Designing a minibinder against a bacterial gamma-butyrobetaine hydroxylase-like N-terminal domain-containing protein

Target sequence: MDARYKPVSVDVSNSEQLFKVEWGDGHVTELSLFGLRKNCPCVTCRGGHSEMGKYEPELFRIKPTRTYEIVKAEPVGNHALKITWNDGHNAGMYRWQLIRDMDEAVQKLSEKKEE

Starting binder sequence: SFEAFVARIPERYREEVRRAAAALRPGERTEVLIGAERVLPNVWLTLRAVLERLERGVVLPSLRIHLKFEQ

The two are predicted to dock like this:
């Protein structure tokens, strides 16, 4: 597996509202819990099968309208992290590639805004 | 004590436990899991977090989760 998509560690802080991943290539992802919850990849959160695989990186950059907390994070095989949220939602299987792709998309938004 | 707790952990995990403990903020509690998924059932070590200080009152400490993936 590409070192870009291989997690070394995950740190979730509900007090800081941050989800962090250290990757095998040395990069560190830092994403808001609000954005992560709003971009949950499950079919219900996406709005149907035709919306699967879509995400909105802009949601990581808006001021949160509410607080979401992670109560459990479980690795699934070598490819995903299953997250259980304090609202009871646990259908989201976040593939490591998805997490890294969302982070990179958020970084690209920051670069465009500065132009 | 925190050092007595750490002394009961296998030596190879102690540095990561110390890092997780050092990262705690006041009013947080942590769960530390060390290990990677394997073909056989994974062994996850849930290590009791050491809170530097508990706040007085009835407020539950905020959860912090730390996962470490092994080679």
């Amino acid at each position: 597996m590409d070192a870009r998509y291989k997690p070394v560690s995950v740190d979730v802080s509900n007090s800081e509202q941050l989800f962090k991943v250290e990757w095998g290539d040395g990069h560190v992802t830092e994403l808001s819990l609000f954005g992560l919850r709003k971009n949950c990849p499950c079919v219900t959160c996406r709005g149907g099968h035709s919306e699967m695989g879509k995400y909105e990186p802009e949601l990581f950059r808006i001021k949160p309208t509410r607080t979401y907390e992670i109560v459990k994070a479980e690795p699934v095989g070598n490819h995903a992290l299953k997250i259980t949220w304090n609202d009871g939602h646990n259908a989201g299987m976040y593939r490591w590639q998805l997490i890294r792709d969302m982070d990179e998309a958020v970084q690209k938004l920051s670069e465009k805004k500065e132009e | 004590s925190f050092e007595a707790f750490v002394a009961r952990i296998p030596e190879r995990y102690r540095e990561e436990v110390r890092r997780a403990a050092a990262a705690l903020r006041p009013g947080e509690r942590t769960e530390v899991l060390i290990g990677a998924e394997r073909v056989l059932p994974n062994v996850w070590l849930t290590l009791r977090a050491v809170l530097e200080r508990l706040e007085r009152g009835v407020v539950l400490p905020s959860l912090r989760i730390h996962l470490k993936f092994e080679q």

All structures and effects on binding described here come from computation rather than measurement.

The first variant pairs the binder mutations p.Ala36Arg and p.Ser62Ala, and is predicted to be neutral. In the binder's first strand, Ala36 has no lasting target contact, whereas arginine hydrogen-bonds to the backbone of target Pro75 and Gly77. In the third strand, Ala62 rests against target Ser15 but lacks the hydroxyl that bonded to its backbone. The starting sequence remains the best design so far.

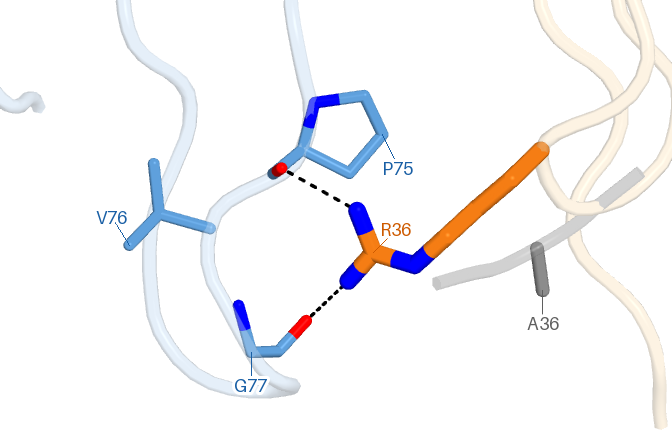
p.Ala36Arg near target Pro75 and Gly77, with the old binder overlaid on the new pose; the old side chain is gray, the new one orange and the target blue. Only one of the repeated predictions is pictured each time, with dashes for its possible hydrogen bonds; the text counts only contacts that most of the models share.

Combining p.Lys68Arg and p.Phe69Trp in the third strand is predicted to diminish binding. Lys68 only grazes target Val8 and Ser9, but Phe69 nestles among target Pro7, Val8, Ser9, Val10, Pro75 and Trp96 and pairs its backbone with Val8. The variant cannot be placed reliably on the target, and neither mutation is kept.

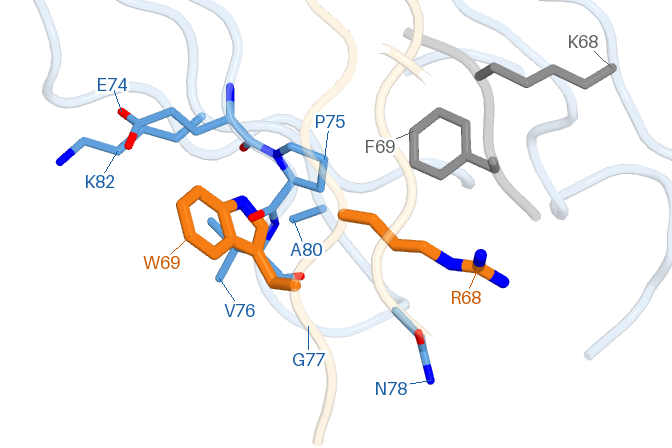
p.Lys68Arg and p.Phe69Trp overlaid on the earlier pose, near target Glu74, Pro75 and Val76.

On its own, p.Ser62Ala is predicted to leave binding about the same. Alanine gives up the hydrogen bond to target Ser15 and merely brushes that residue, suggesting that the bond contributes little. Ser62 stays.

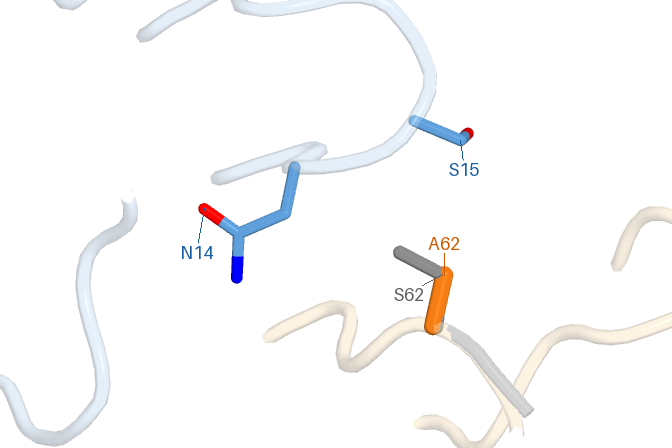
p.Ser62Ala beside target Asn14 and Ser15.

The pair p.Lys68Gly and p.Gln71Asn brings a predicted loss. Both original residues touch the target only lightly, Lys68 at Val8 and Ser9 and the terminal Gln71 at Lys6, yet the variant's placement becomes uncertain. Flexible glycine may loosen the third strand, although the two effects cannot be separated.

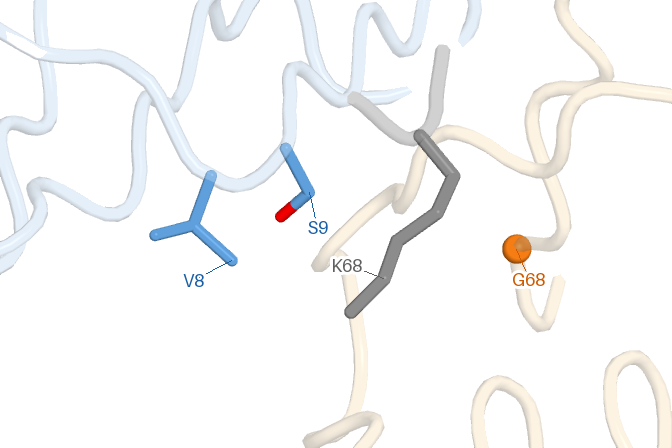
p.Lys68Gly overlaid on the earlier pose, beside target Val8 and Ser9.

Taken alone, p.Phe69Trp is predicted to be deleterious. No dependable binding arrangement emerges, so this mutation could account for the earlier loss alongside p.Lys68Arg. The largely nonpolar pocket around target Pro75 and Trp96 accommodates a phenyl ring and may be too tight for the larger indole.

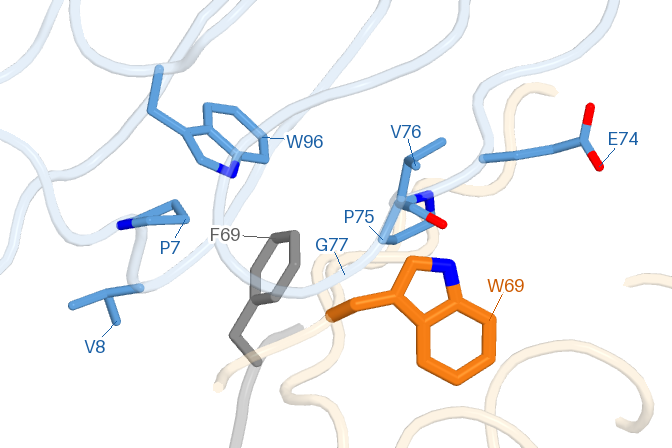
p.Phe69Trp overlaid on the earlier pose, near target Pro7, Val8, Pro75 and Trp96.

With p.Leu67Pro, binding is predicted to diminish. Leu67 hydrogen-bonds backbone to backbone with target Val10, while its side chain lies against Val10 and Pro75. Proline has no amide hydrogen and fits poorly within a strand, which probably explains why the model no longer settles on a complex.

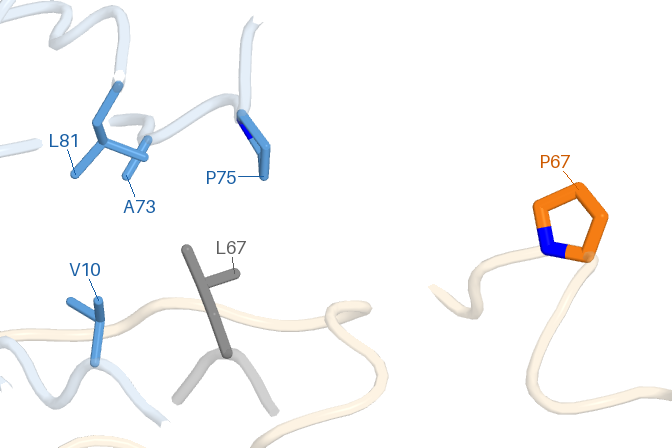
p.Leu67Pro overlaid on the earlier pose, near target Val10, Ala73, Pro75 and Leu81.

A variant carrying p.Arg19Tyr and p.Glu28Ile gives a predicted loss. Arg19, in the binder's second helix, has no persistent target contact, while Glu28, in the first strand, hydrogen-bonds to target Ser15. Isoleucine cannot make that side-chain bond, but with the docking uncertain, either mutation could be responsible.

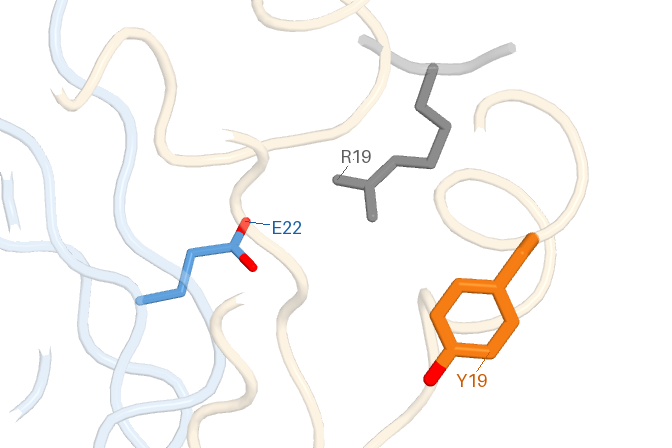
p.Arg19Tyr overlaid on the earlier pose, with target Glu22.

Together, p.Leu47Glu and p.Ser62Ala are predicted to be deleterious, and the complex is poorly defined. Since p.Ser62Ala alone is predicted to be neutral, suspicion falls on position 47 in the second strand. Leu47 makes no regular contact with the target, so a charge there may instead disturb the binder's own fold.

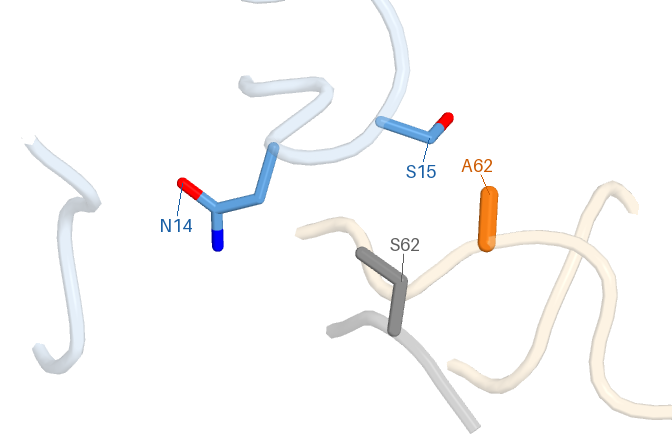
p.Ser62Ala with target Asn14 and Ser15.

Pairing p.Pro26Val with p.Phe69Trp is predicted to diminish binding. Pro26 sits in a binder loop without steady target contacts, and the variant finds no convincing fit. Tryptophan at 69 has the same effect alone, so valine evidently does not rescue it.

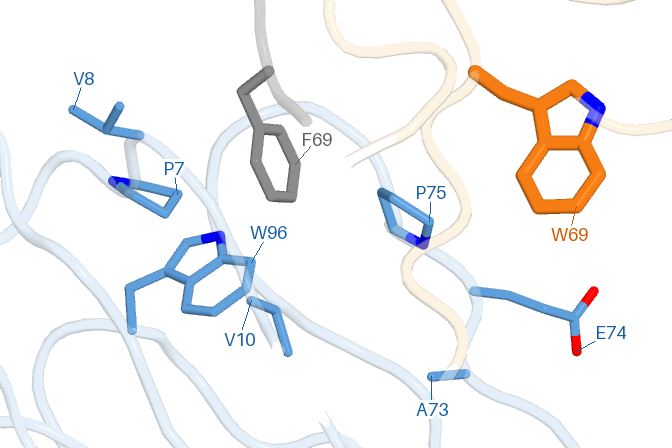
p.Phe69Trp overlaid on the earlier pose, near target Val8, Val10, Pro75 and Trp96.

For p.Glu28Leu with p.Ile65Trp, the result is a predicted loss. Ile65 pairs its backbone with target Val12 and leans on target Lys72, and a bulky tryptophan might crowd that junction. Leucine also removes the Glu28 side chain that bonds to target Ser15. The variant's position is unresolved, and neither mutation can be singled out.

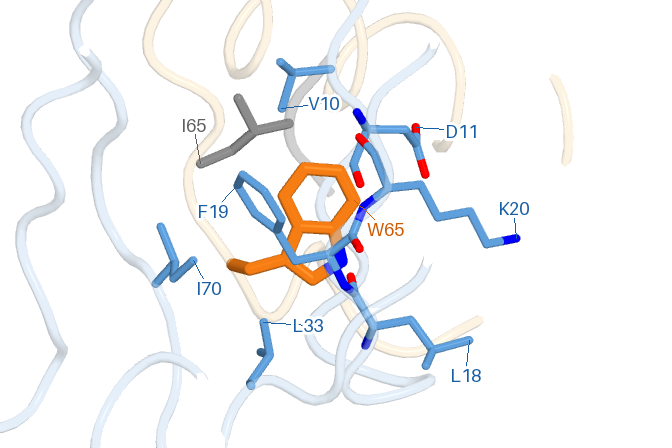
p.Ile65Trp overlaid on the earlier pose, near target Val10, Asp11, Phe19 and Ile70.

The single mutation p.Glu28Phe is predicted to be deleterious, again without a trustworthy complex. Isoleucine, leucine and phenylalanine at 28 now all accompany predicted losses, though only phenylalanine is tested alone. A hydrophobic group may be ill suited to this polar spot beside target Ser15.

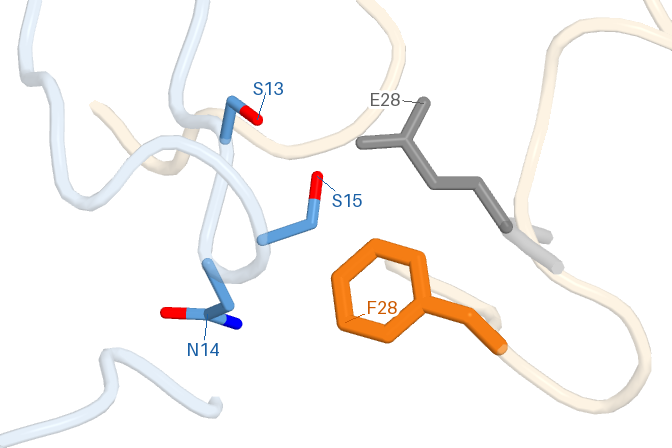
p.Glu28Phe overlaid on the earlier pose, near target Ser13, Asn14 and Ser15.

Introducing p.His66Pro is predicted to diminish binding. His66 only skims target Ser9, Val10 and Asp11, but it lies between Ile65 and Leu67, both of which pair with the target backbone. Proline probably distorts this stretch, which would explain why the variant docks unreliably.

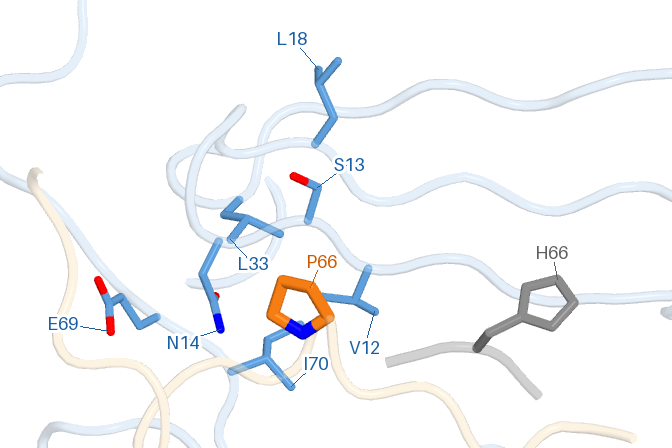
p.His66Pro overlaid on the earlier pose, near target Val12, Ser13, Asn14 and Ile70.

The combination of p.Arg19Gln and p.Arg64Lys produces a predicted loss, with no clear placement. Arg64, in the third strand, forms salt bridges with target Asp11 and Glu16 and lies against Ser13. Lysine keeps the charge but lacks the broad guanidinium group that can span carboxylates. That may matter, though the helix mutation at 19 could also contribute.

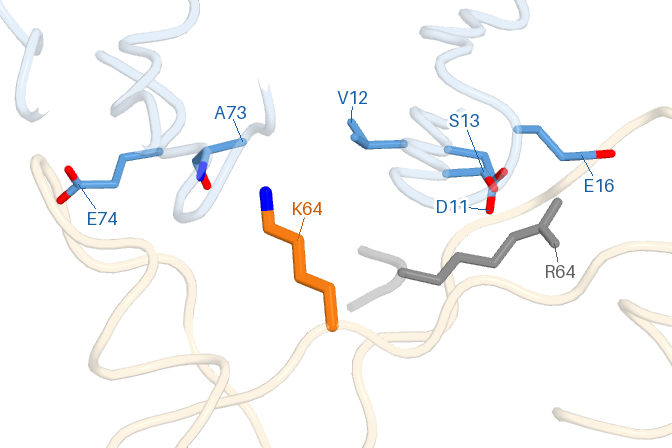
p.Arg64Lys overlaid on the earlier pose, near target Asp11, Ser13 and Glu16.

With p.Phe69Ile, the effect is predicted to be deleterious, and the binder's location becomes doubtful. Isoleucine is hydrophobic, but shorter and branched, and may not fill the space bounded by target Pro7, Pro75 and Trp96. Taken with tryptophan, this suggests that shape matters as well as hydrophobicity. The starting sequence is still the best design so far.

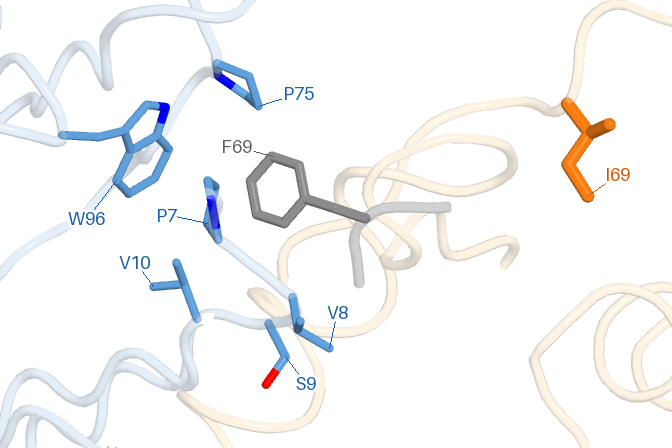
p.Phe69Ile overlaid on the earlier pose, near target Pro7, Val10, Pro75 and Trp96.

The mutation p.Leu63Gln is predicted to boost binding greatly. This third-strand position keeps its backbone hydrogen bonds to target Asn14 but gives up leucine's contact with target Val71. Elsewhere, binder Leu40 now meets target Pro75, Ile65 meets target Ile70, and His66 hydrogen-bonds to the backbone of target Val10. Meanwhile, binder Arg25 loses its salt bridge to target Glu16, and Glu28 and Ser62 lose their bonds to target Ser15. The benefit may come from this reseating, since glutamine adds no contact itself. This variant becomes the best design so far.

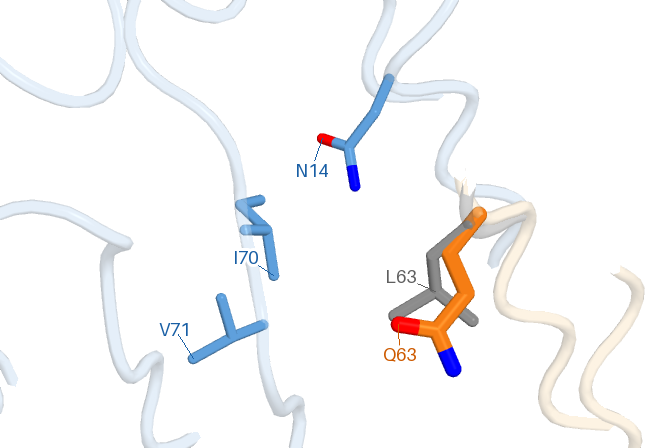
p.Leu63Gln beside target Asn14, Ile70 and Val71.

Adding p.Leu40Ile and p.Phe69Arg to that design gives a large predicted loss. Leu40, in the first strand, and Phe69 both press on target Pro75, and the variant has no credible fit. A charge in the nonpolar pocket is a plausible cause, consistent with the other replacements of Phe69, but isoleucine's share is unknown.

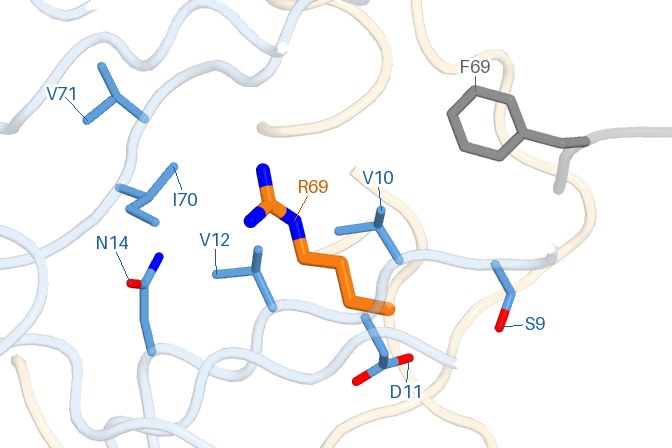
p.Phe69Arg overlaid on the earlier pose, with target Ser9, Val10, Asp11 and Val12.

The mutation p.Arg29Ile, made on the same background, is predicted to diminish binding sharply. Arg29, in the first strand, has only a glancing contact with target Ser15, yet its replacement leaves the complex undetermined. The contacts do not explain so large an effect, and Arg29 stays.

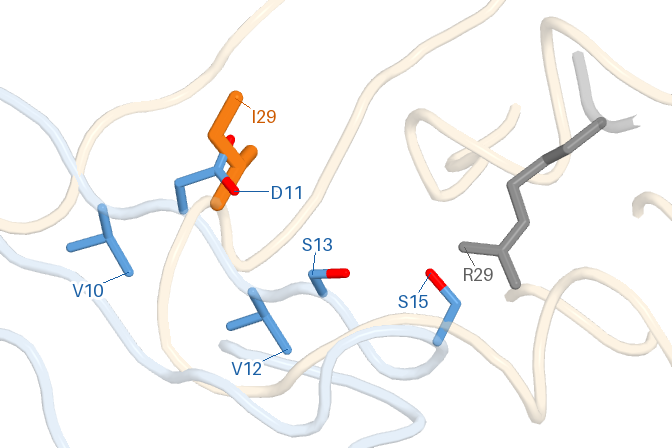
p.Arg29Ile overlaid on the earlier pose, near target Asp11, Ser13 and Ser15.

Combining p.Arg48His with p.Gln63Leu is predicted to be beneficial relative to the best design so far. The restored Leu63 keeps the backbone bonds to target Asn14 and regains contact with Val71, while binder Ile65 again lies against target Lys72. Position 48, in the second strand, has no sustained target contact as either arginine or histidine. Both mutations are kept, and this step alone cannot divide the credit.

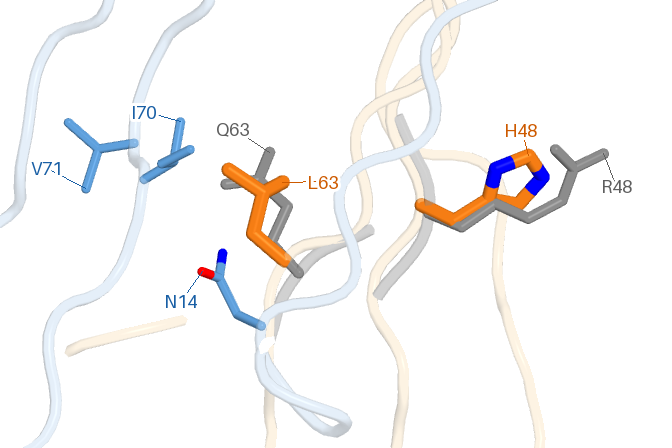
p.Gln63Leu and p.Arg48His, with target Asn14, Ile70 and Val71.

That variant is the overall best, with a confidently modelled interface and a large predicted gain over the start. Its sequence is: SFEAFVARIPERYREEVRRAAAALRPGERTEVLIGAERVLPNVWLTLHAVLERLERGVVLPSLRIHLKFEQ

Because position 63 has returned to leucine, the only net mutation is p.Arg48His. The comparison with the start therefore isolates it, although direct contacts do not explain its effect. It may act through the shape of the binder's sheet.

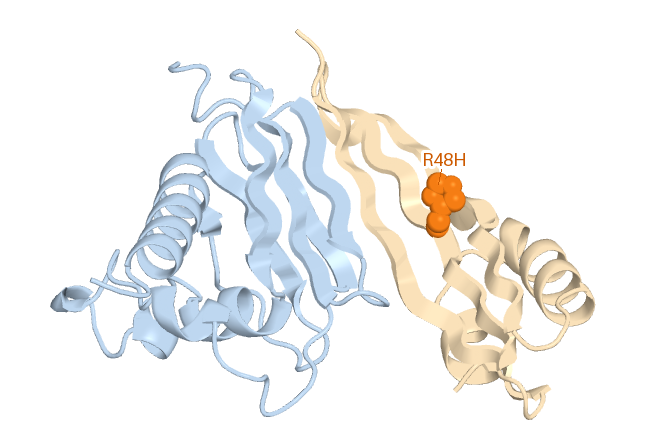
The final complex, with the target pale blue, the binder pale orange and the side chain that differs from the start as orange spheres.

Against this target, the predictions favor an unbroken binder strand whose positions 63, 65, 67 and 69 pair backbone to backbone with target Asn14, Val12, Val10 and Val8. Phenylalanine is preferred at 69, among target Pro7, Val8, Val10, Pro75 and Trp96. Aliphatic side chains fill out the interface: Leu67 against target Val10 and Pro75, Ile65 against Val12, Ile70 and Lys72, and Val39 and Leu40 against Pro75. Position 63 accepts leucine or glutamine, depending on the background.

The favored design also has polar links from binder Arg64 to target Asp11, His66 to the Val10 backbone and Gln71 to Lys6, with histidine at 48, while position 62 tolerates serine or alanine. The predictions argue against proline at 66 or 67, tryptophan or isoleucine at 69, and the hydrophobic replacements tried at 28 and 29. Less certainly, because they appear only alongside other mutations, they disfavor a charge at 47 or 69, lysine at 64, tryptophan at 65 and glycine at 68.